Interviewer: A phenylalanine lies among the strands of our target, the HLGFF motif protein from Kingella, and a nanobody is modelled against it.

Target sequence: MHYFSIADADGRHLGFLVMDAGENESGGQFALSIAEDAQEFPAALLKLAQNQDALFWQATPRGVNLNDGDGRLIGSIFEETLTLAGQRYLLQDLTGSL

Starting nanobody: EVQLQASGGGLVQPGGSLRLSCAASGITSDPIVVSWYRQAPGKQREVVATILLNGITFYQDSVEGRFTISRDMAKNTVYLQMNSLKPEDTAVYFCNALIYEGRFRFYWGQGTQVTVSS

Structure prediction before any mutation:
Amino acid sequence: MHYFSIADADGRHLGFLVMDAGENESGGQFALSIAEDAQEFPAALLKLAQNQDALFWQATPRGVNLNDGDGRLIGSIFEETLTLAGQRYLLQDLTGSL
Amino acid sequence: EVQLQASGGGLVQPGGSLRLSCAASGITSDPIVVSWYRQAPGKQREVVATILLNGITFYQDSVEGRFTISRDMAKNTVYLQMNSLKPEDTAVYFCNALIYEGRFRFYWGQGTQVTVSS
């Protein structure tokens, strides 16, 4: 499992992105776990976080693509920037922090 | 099949302590993310504390230093130790777990009432 904290542009912690460990594969599943109250999140992002449908990631040469259960591109990861539901967030990799 | 059982709420005076428990049953893998949420009457539900499977913890600013989240892996139970309780901590507390069982799924426990009043 890969763990990331999600922050807004001001550094406010919003929650977590969790990706299954597909190191030998080019893709897998991810989930969003919200750490802040739901009314301050963008409505589209909150809907994704509350959705029980599978969400998918796929590695590409330029980063990671994030897709919904219908295969629609809903976001991406490039370096330490998450783009999701049309907005940018900061990621911090927590997987190696212990 | 997966069930989360939250317990340990009650009535306590300001400055008192309570320990909440969230016991998981029917699981086939360890919960990846476990969070305590709370909801006071007329307010939105908010996250209080979170523990990741790798042991990393996060706390809401208003409870940091007073609350401690911990996990007993052998018992499949997550605890919230609440010290120096204030009337503002009065709420129904819920546990939430992210579990991977071929896909990511979220589970909610029932609420347990915490009341802090003199």
């Amino acid at each position: 499992m890969h763990y990331f904290s999600i922050a807004d542009a001001d550094g406010r912690h919003l929650g977590f992105l969790v990706m299954d460990a597909g190191e030998n594969e080019s893709g897998g599943q991810f989930a969003l776990s919200i750490a802040e109250d739901a009314q301050e999140f963008p409505a589209a992002l909150l809907k994704l976080a509350q959705n029980q449908d599978a969400l998918f990631w796929q590695a590409t040469p330029r980063g990671v693509n994030l897709n919904d259960g219908d295969g629609r591109l809903i976001g991406s990861i490039f370096e330490e920037t998450l783009t999701l539901a049309g907005q940018r967030y900061l990621l911090q990799d927590l997987t190696g922090s212990l | 099949e997966v069930q989360l059982q939250a317990s340990g709420g009650g009535l306590v005076q300001p400055g008192g302590s309570l320990r909440l428990s969230c016991a998981a049953s029917g699981i086939t893998s360890d919960p990846i993310v476990v969070s305590w949420y709370r909801q006071a009457p007329g307010k939105q539900r908010e996250v209080v504390a979170t523990i990741l499977l790798n042991g990393i913890t996060f706390y809401q600013d208003s409870v940091e230093g007073r609350f401690t989240i911990s996990r007993d892996m052998a018992k499949n139970t997550v605890y919230l130790q609440m010290n120096s309780l204030k009337p503002e901590d009065t709420a129904v507390y819920f546990c939430n777990a992210l579990i991977y069982e071929g896909r990511f799924r979220f589970y909610w426990g029932q609420g347990t009432q915490v009341t802090v009043s003199s």

Numbering runs sequentially along each chain. How do they meet?

Designer: The structures and binding outcomes here are all predicted, never measured. That phenylalanine, target F16, meets T50, L52 and F58 of the binder's CDR2 loop. Binder I32 in CDR1 rests on target M1, Y3 and V18, while F104 in CDR3 lies across the strands around target V18 and A31.

Interviewer: The first step swaps I32→F and F58→S. Is this variant predicted to bind less well than the start?

Designer: Yes, far less well. Binder I32 had its hydrophobic patch, and F58 covered target H13, F16 and L94; now the nanobody cannot be placed reliably. Crowding at one position or lost packing at the other could be responsible. The start remains the working design.

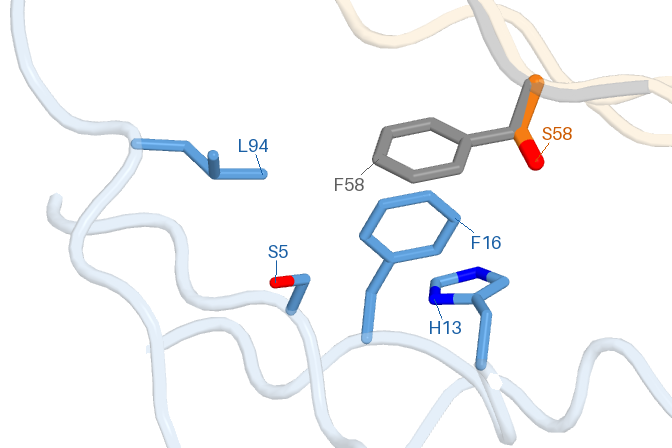
F58→S near target H13, F16 and L94, with the old side chain gray, the new one orange and target residues blue. Each close-up shows one of several predicted models, with close polar atoms joined by dashes; some don't hold up in repeat predictions, and the text doesn't count them.

Interviewer: True or false: I32→L with F104→L would favor binding.

Designer: False; predicted binding falls sharply, so both are dropped. Binder F104 spanned target M1, V18 to D20 and Q29 to A31, and no dependable arrangement emerges for the variant. Leucine may cover that surface poorly, though the swap at 32 could also contribute.

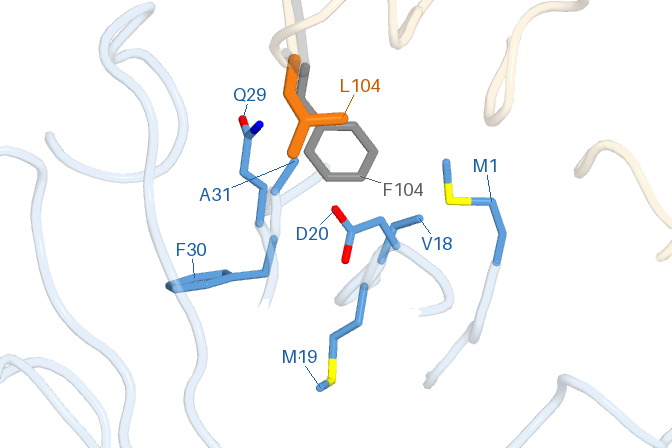
F104→L laid onto the earlier pose, beside target M1, V18, D20, Q29 and A31.

Interviewer: Is binding enhanced by I32→V alone?

Designer: Yes, it is predicted to be enhanced, and V32 enters the working design. Valine keeps isoleucine's branching with one carbon fewer. In this model it touches target M1 but gives up Y3 and V18, so the contacts don't explain the gain.

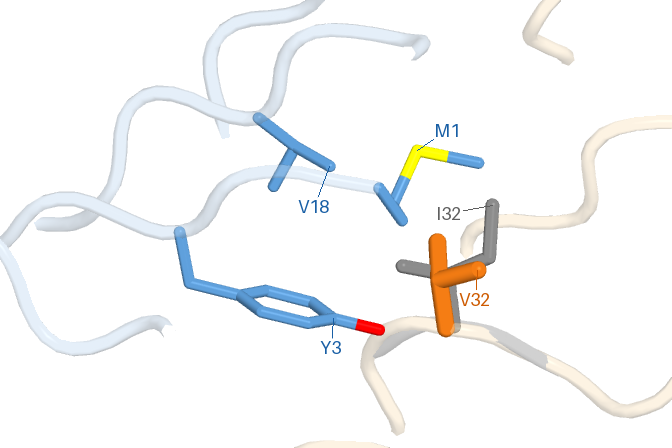
I32→V beside target M1, Y3 and V18.

Interviewer: Do I56→V and Y100→K make this a better binder?

Designer: They do in the prediction, and both stay. Binder residue 56 moves from target L94 and S97 to target L98. Binder Y100 hydrogen-bonded to target D20; lysine forms a salt bridge with that acid, keeping target Q29 and releasing M1. Binder N54 gains a hydrogen bond to the target's T95 backbone, while Y37 loses one to target I34. The charge pairing looks suitable, but neither swap is isolated.

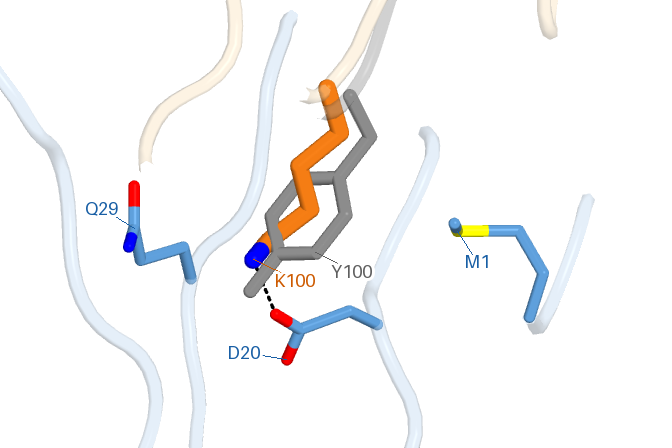
Y100→K beside target M1, D20 and Q29.

Interviewer: Is L53→G with F58→R an upgrade over the working design?

Designer: Yes, a predicted upgrade, and both carry forward. Binder position 53 only grazes target Y3 either way. Arginine keeps the phenylalanine's packing against target H13 and F16 and adds a hydrogen bond to H13, while binder V33 settles against target S33. A long chain with a polar tip plausibly suits this spot, although glycine may help too.

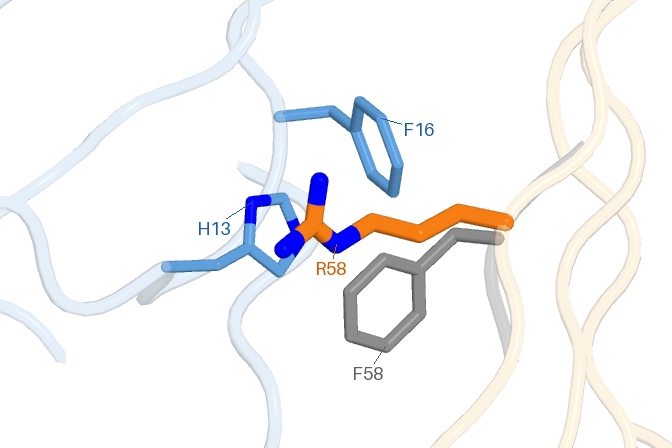
F58→R beside target H13 and F16.

Interviewer: How does V32→W with N54→L look for binding?

Designer: Very poor; modelled binding deteriorates greatly, and neither stays. In the working design, V32 reaches target M1, Y3 and V18, while N54 touches target Y3 and hydrogen-bonds to the L94 and T95 backbone. Neither replacement holds a stable contact, the nanobody shifts, and its R45 loses a salt bridge to target E36. Tryptophan may be too bulky, and leucine's side chain cannot hydrogen-bond.

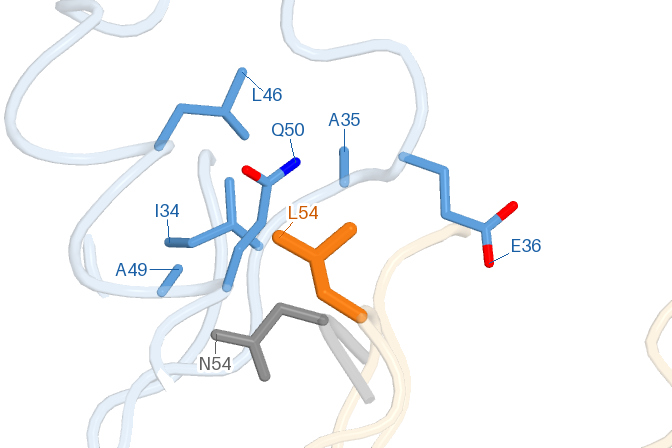
N54→L with the old binder laid onto the new pose, showing target I34, A35, E36 and A49.

Interviewer: Does the K100→L variant bind less well?

Designer: No, it is expected to bind about as well, and the working design keeps lysine. Leucine still rests against target D20, without the salt bridge or the contact with target Q29. That suggests the charge pair is dispensable.

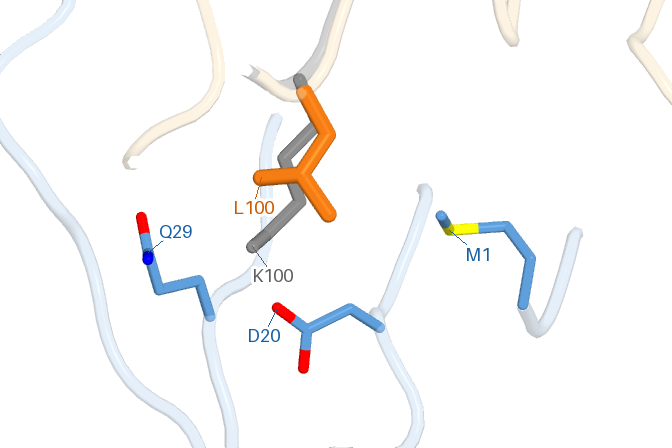
K100→L beside target M1, D20 and Q29.

Interviewer: True or false: R103→H would favor binding.

Designer: False; computed binding is essentially unaffected, so arginine stays. Both residues hydrogen-bond to the backbone of target Q52. Histidine also touches target A54, with no evident benefit.

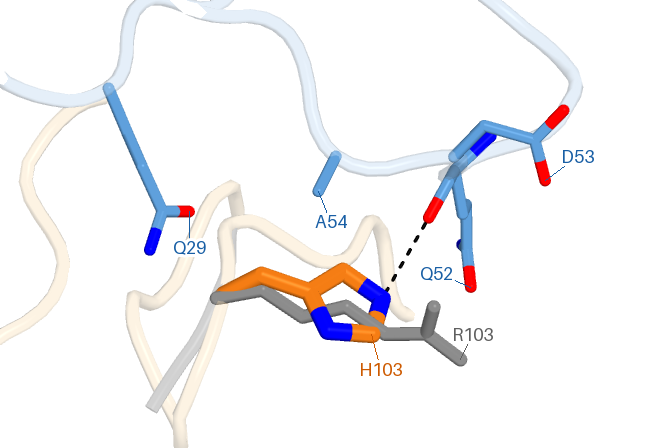
R103→H beside target Q29, Q52, D53 and A54.

Interviewer: Is binding enhanced by L52→M with L98→W?

Designer: No, it is greatly diminished in the prediction, and the pair is discarded. Binder L52 lay against target Y3 and F16, and binder L98 against target A31; the variant finds no trustworthy placement. Tryptophan may overfill the space over the strands, but methionine's share is unknown.

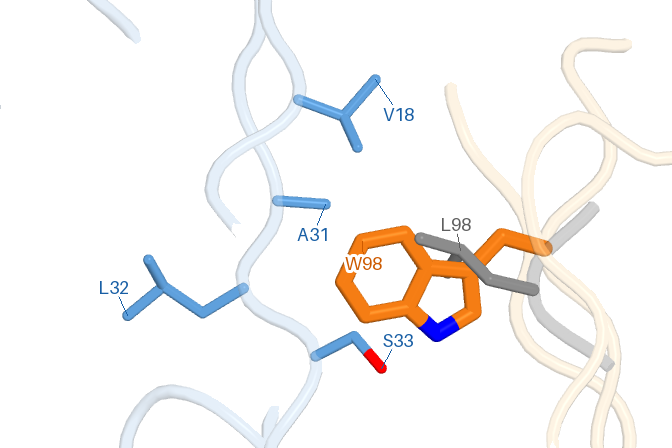
Binder L98→W beside target V18, A31, L32 and S33.

Interviewer: Do G53→A and V56→G make a better binder?

Designer: No, a worse one by prediction, so neither is kept. Alanine skims target Y3 just as glycine did, but removing the valine side chain forfeits target S97 and L98. Binder N54 also loses its bond to target T95. Lost packing is a plausible cause, though the swaps aren't separated.

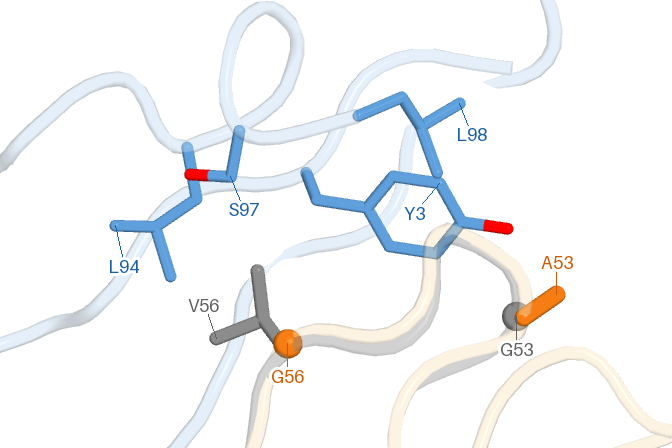
V56→G and G53→A beside target Y3, L94, S97 and L98.

Interviewer: Is the next step, G55→S, an upgrade?

Designer: No, it's a predicted downgrade, and glycine stays. Glycine brushed target L98, whereas serine makes no lasting contact. Next door, binder N54 loses target Y3 and its bond to the L94 backbone. Glycine may permit a turn that positions the asparagine.

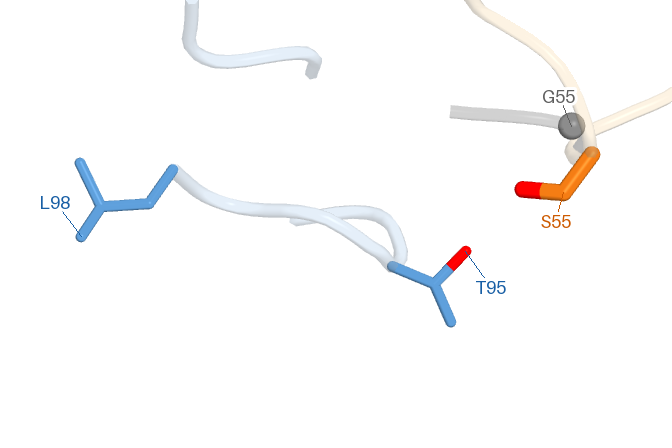
G55→S beside target T95 and L98.

Interviewer: How does T50→I look?

Designer: Poor; computed binding deteriorates, so threonine remains. Either side chain touches target F16, but with isoleucine, binder R58 loses both its packing and its hydrogen bond with target H13. The larger residue may displace its neighbor.

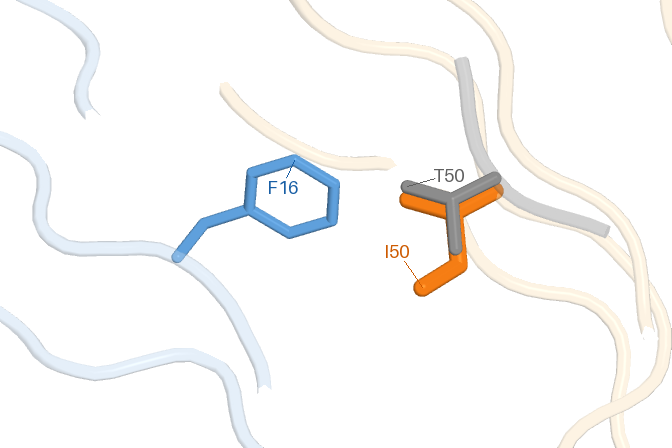
T50→I beside target F16.

Interviewer: With N54→R and F106→L, does the nanobody bind less well?

Designer: Yes, less well in the model, and both are set aside. Arginine keeps none of the asparagine's contacts with target Y3, L94 and T95. Binder F106 leaned on target S33, while leucine merely brushes target Q52. Either loss could matter, despite a new contact between binder Y37 and target E36.

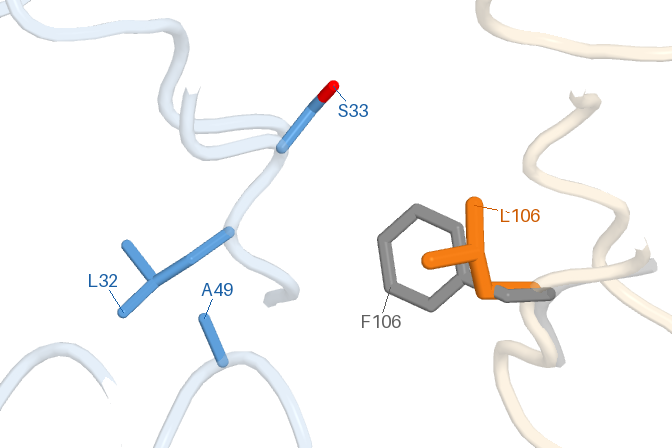
F106→L beside target L32, S33 and A49.

Interviewer: True or false: N54→D with F104→W would favor binding.

Designer: False; it would strongly disfavor predicted binding, so neither carries forward. No reliable complex emerges. Aspartate lacks the amide that could donate hydrogen bonds to the target's L94 and T95 backbone, and tryptophan may not fit phenylalanine's place around target V18 and A31.

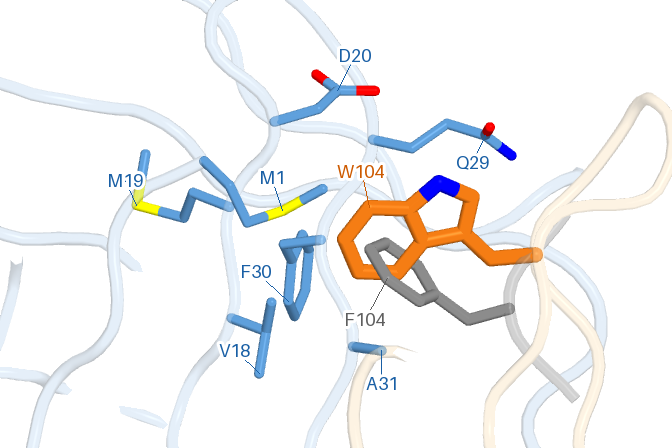
F104→W beside target M1, V18, D20, Q29 and A31.

Interviewer: Is binding enhanced by L52→F with L98→V?

Designer: No, predicted binding is much diminished, and both leucines stay. Binder F52 keeps target Y3 and F16 and adds L94, while binder residue 98 trades target A31 for F16. Other contacts appear, but binder V32 loses target Y3 and R45 loses its salt bridge. The interface seems to rearrange unfavorably.

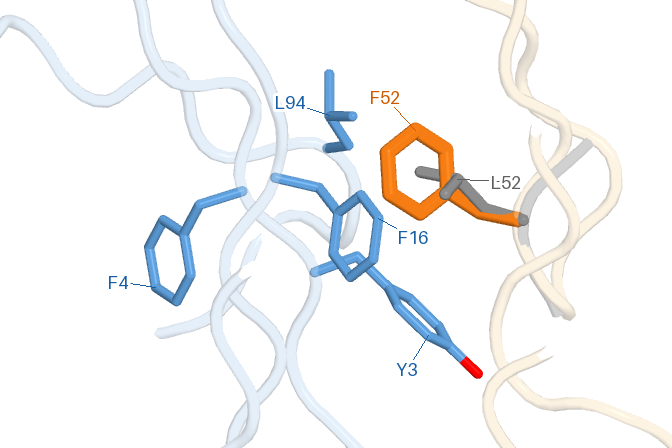
L52→F beside target Y3, F4, F16 and L94.

Interviewer: Do T50→A and F104→V make a better binder?

Designer: No, a far worse one as modelled, so the working design stands. Binder T50 touched target F16, and F104 covered its broad patch; with both shortened, placement becomes uncertain. Too little side chain may remain to cover the strands.

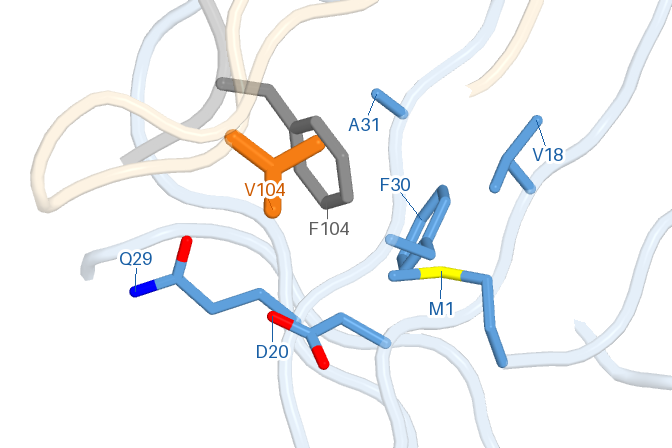
F104→V beside target M1, V18, D20, Q29 and A31.

Interviewer: Is V33→L with L52→F an upgrade?

Designer: No, it's a large predicted downgrade, and neither is adopted. Binder V33 sat against target S33, which leucine only grazes. Binder F52 again adds target L94, but R58 loses target H13 and R45 loses target E36. Both steps containing F52 fare badly, which casts suspicion on the ring without isolating it.

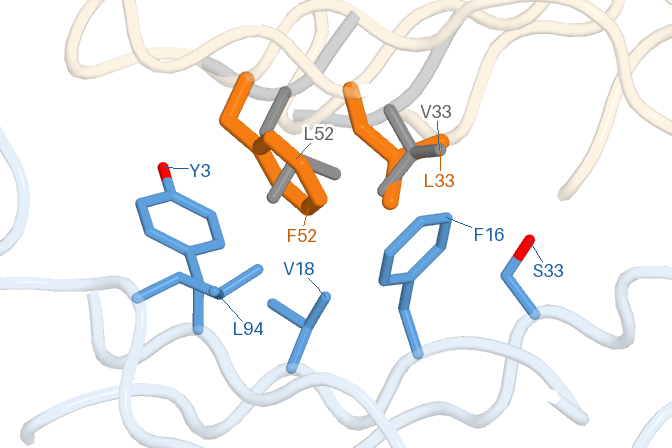
L52→F and V33→L beside target Y3, F16, V18, S33 and L94.

Interviewer: Which design comes out best overall?

Designer: The one carrying I32→V, L53→G, I56→V, F58→R and Y100→K. It is predicted to bind far better than the start, with a confidently modelled interface.

Final sequence: EVQLQASGGGLVQPGGSLRLSCAASGITSDPVVVSWYRQAPGKQREVVATILGNGVTRYQDSVEGRFTISRDMAKNTVYLQMNSLKPEDTAVYFCNALIKEGRFRFYWGQGTQVTVSS

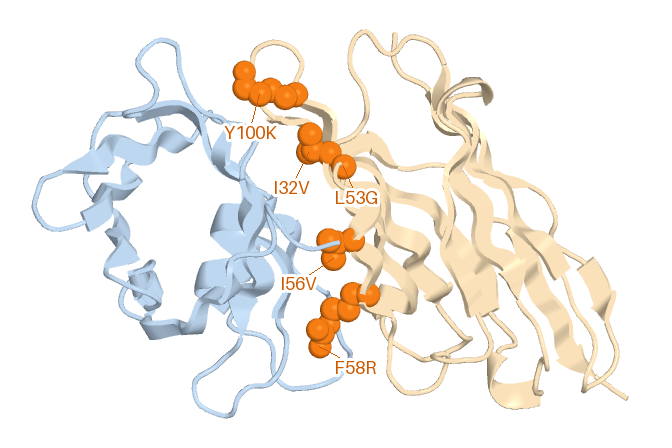
The final complex, with the target pale blue, the binder pale orange and side chains that differ from the start as orange spheres.

Interviewer: What does this target want from a binder?

Designer: The predictions favor closely fitted hydrophobic packing across its strands: phenylalanine at binder 104, valine at 32, and leucines at 52 and 98. Every step replacing F104, L52 or binder L98 fares far worse, though each includes a second swap.

Around that center, they favor small T50 against target F16, long, polar R58 at target H13, and N54's amide beside the target backbone, supported by G55 and a compact hydrophobic residue at 56. Binder 100 accepts lysine or leucine, and 103 arginine or histidine. The predictions argue against enlarging binder 50 or 55 and, less certainly, against aromatic bulk at 32, 52 or 98 or stripping away the packing at 56, 58, 104 or 106.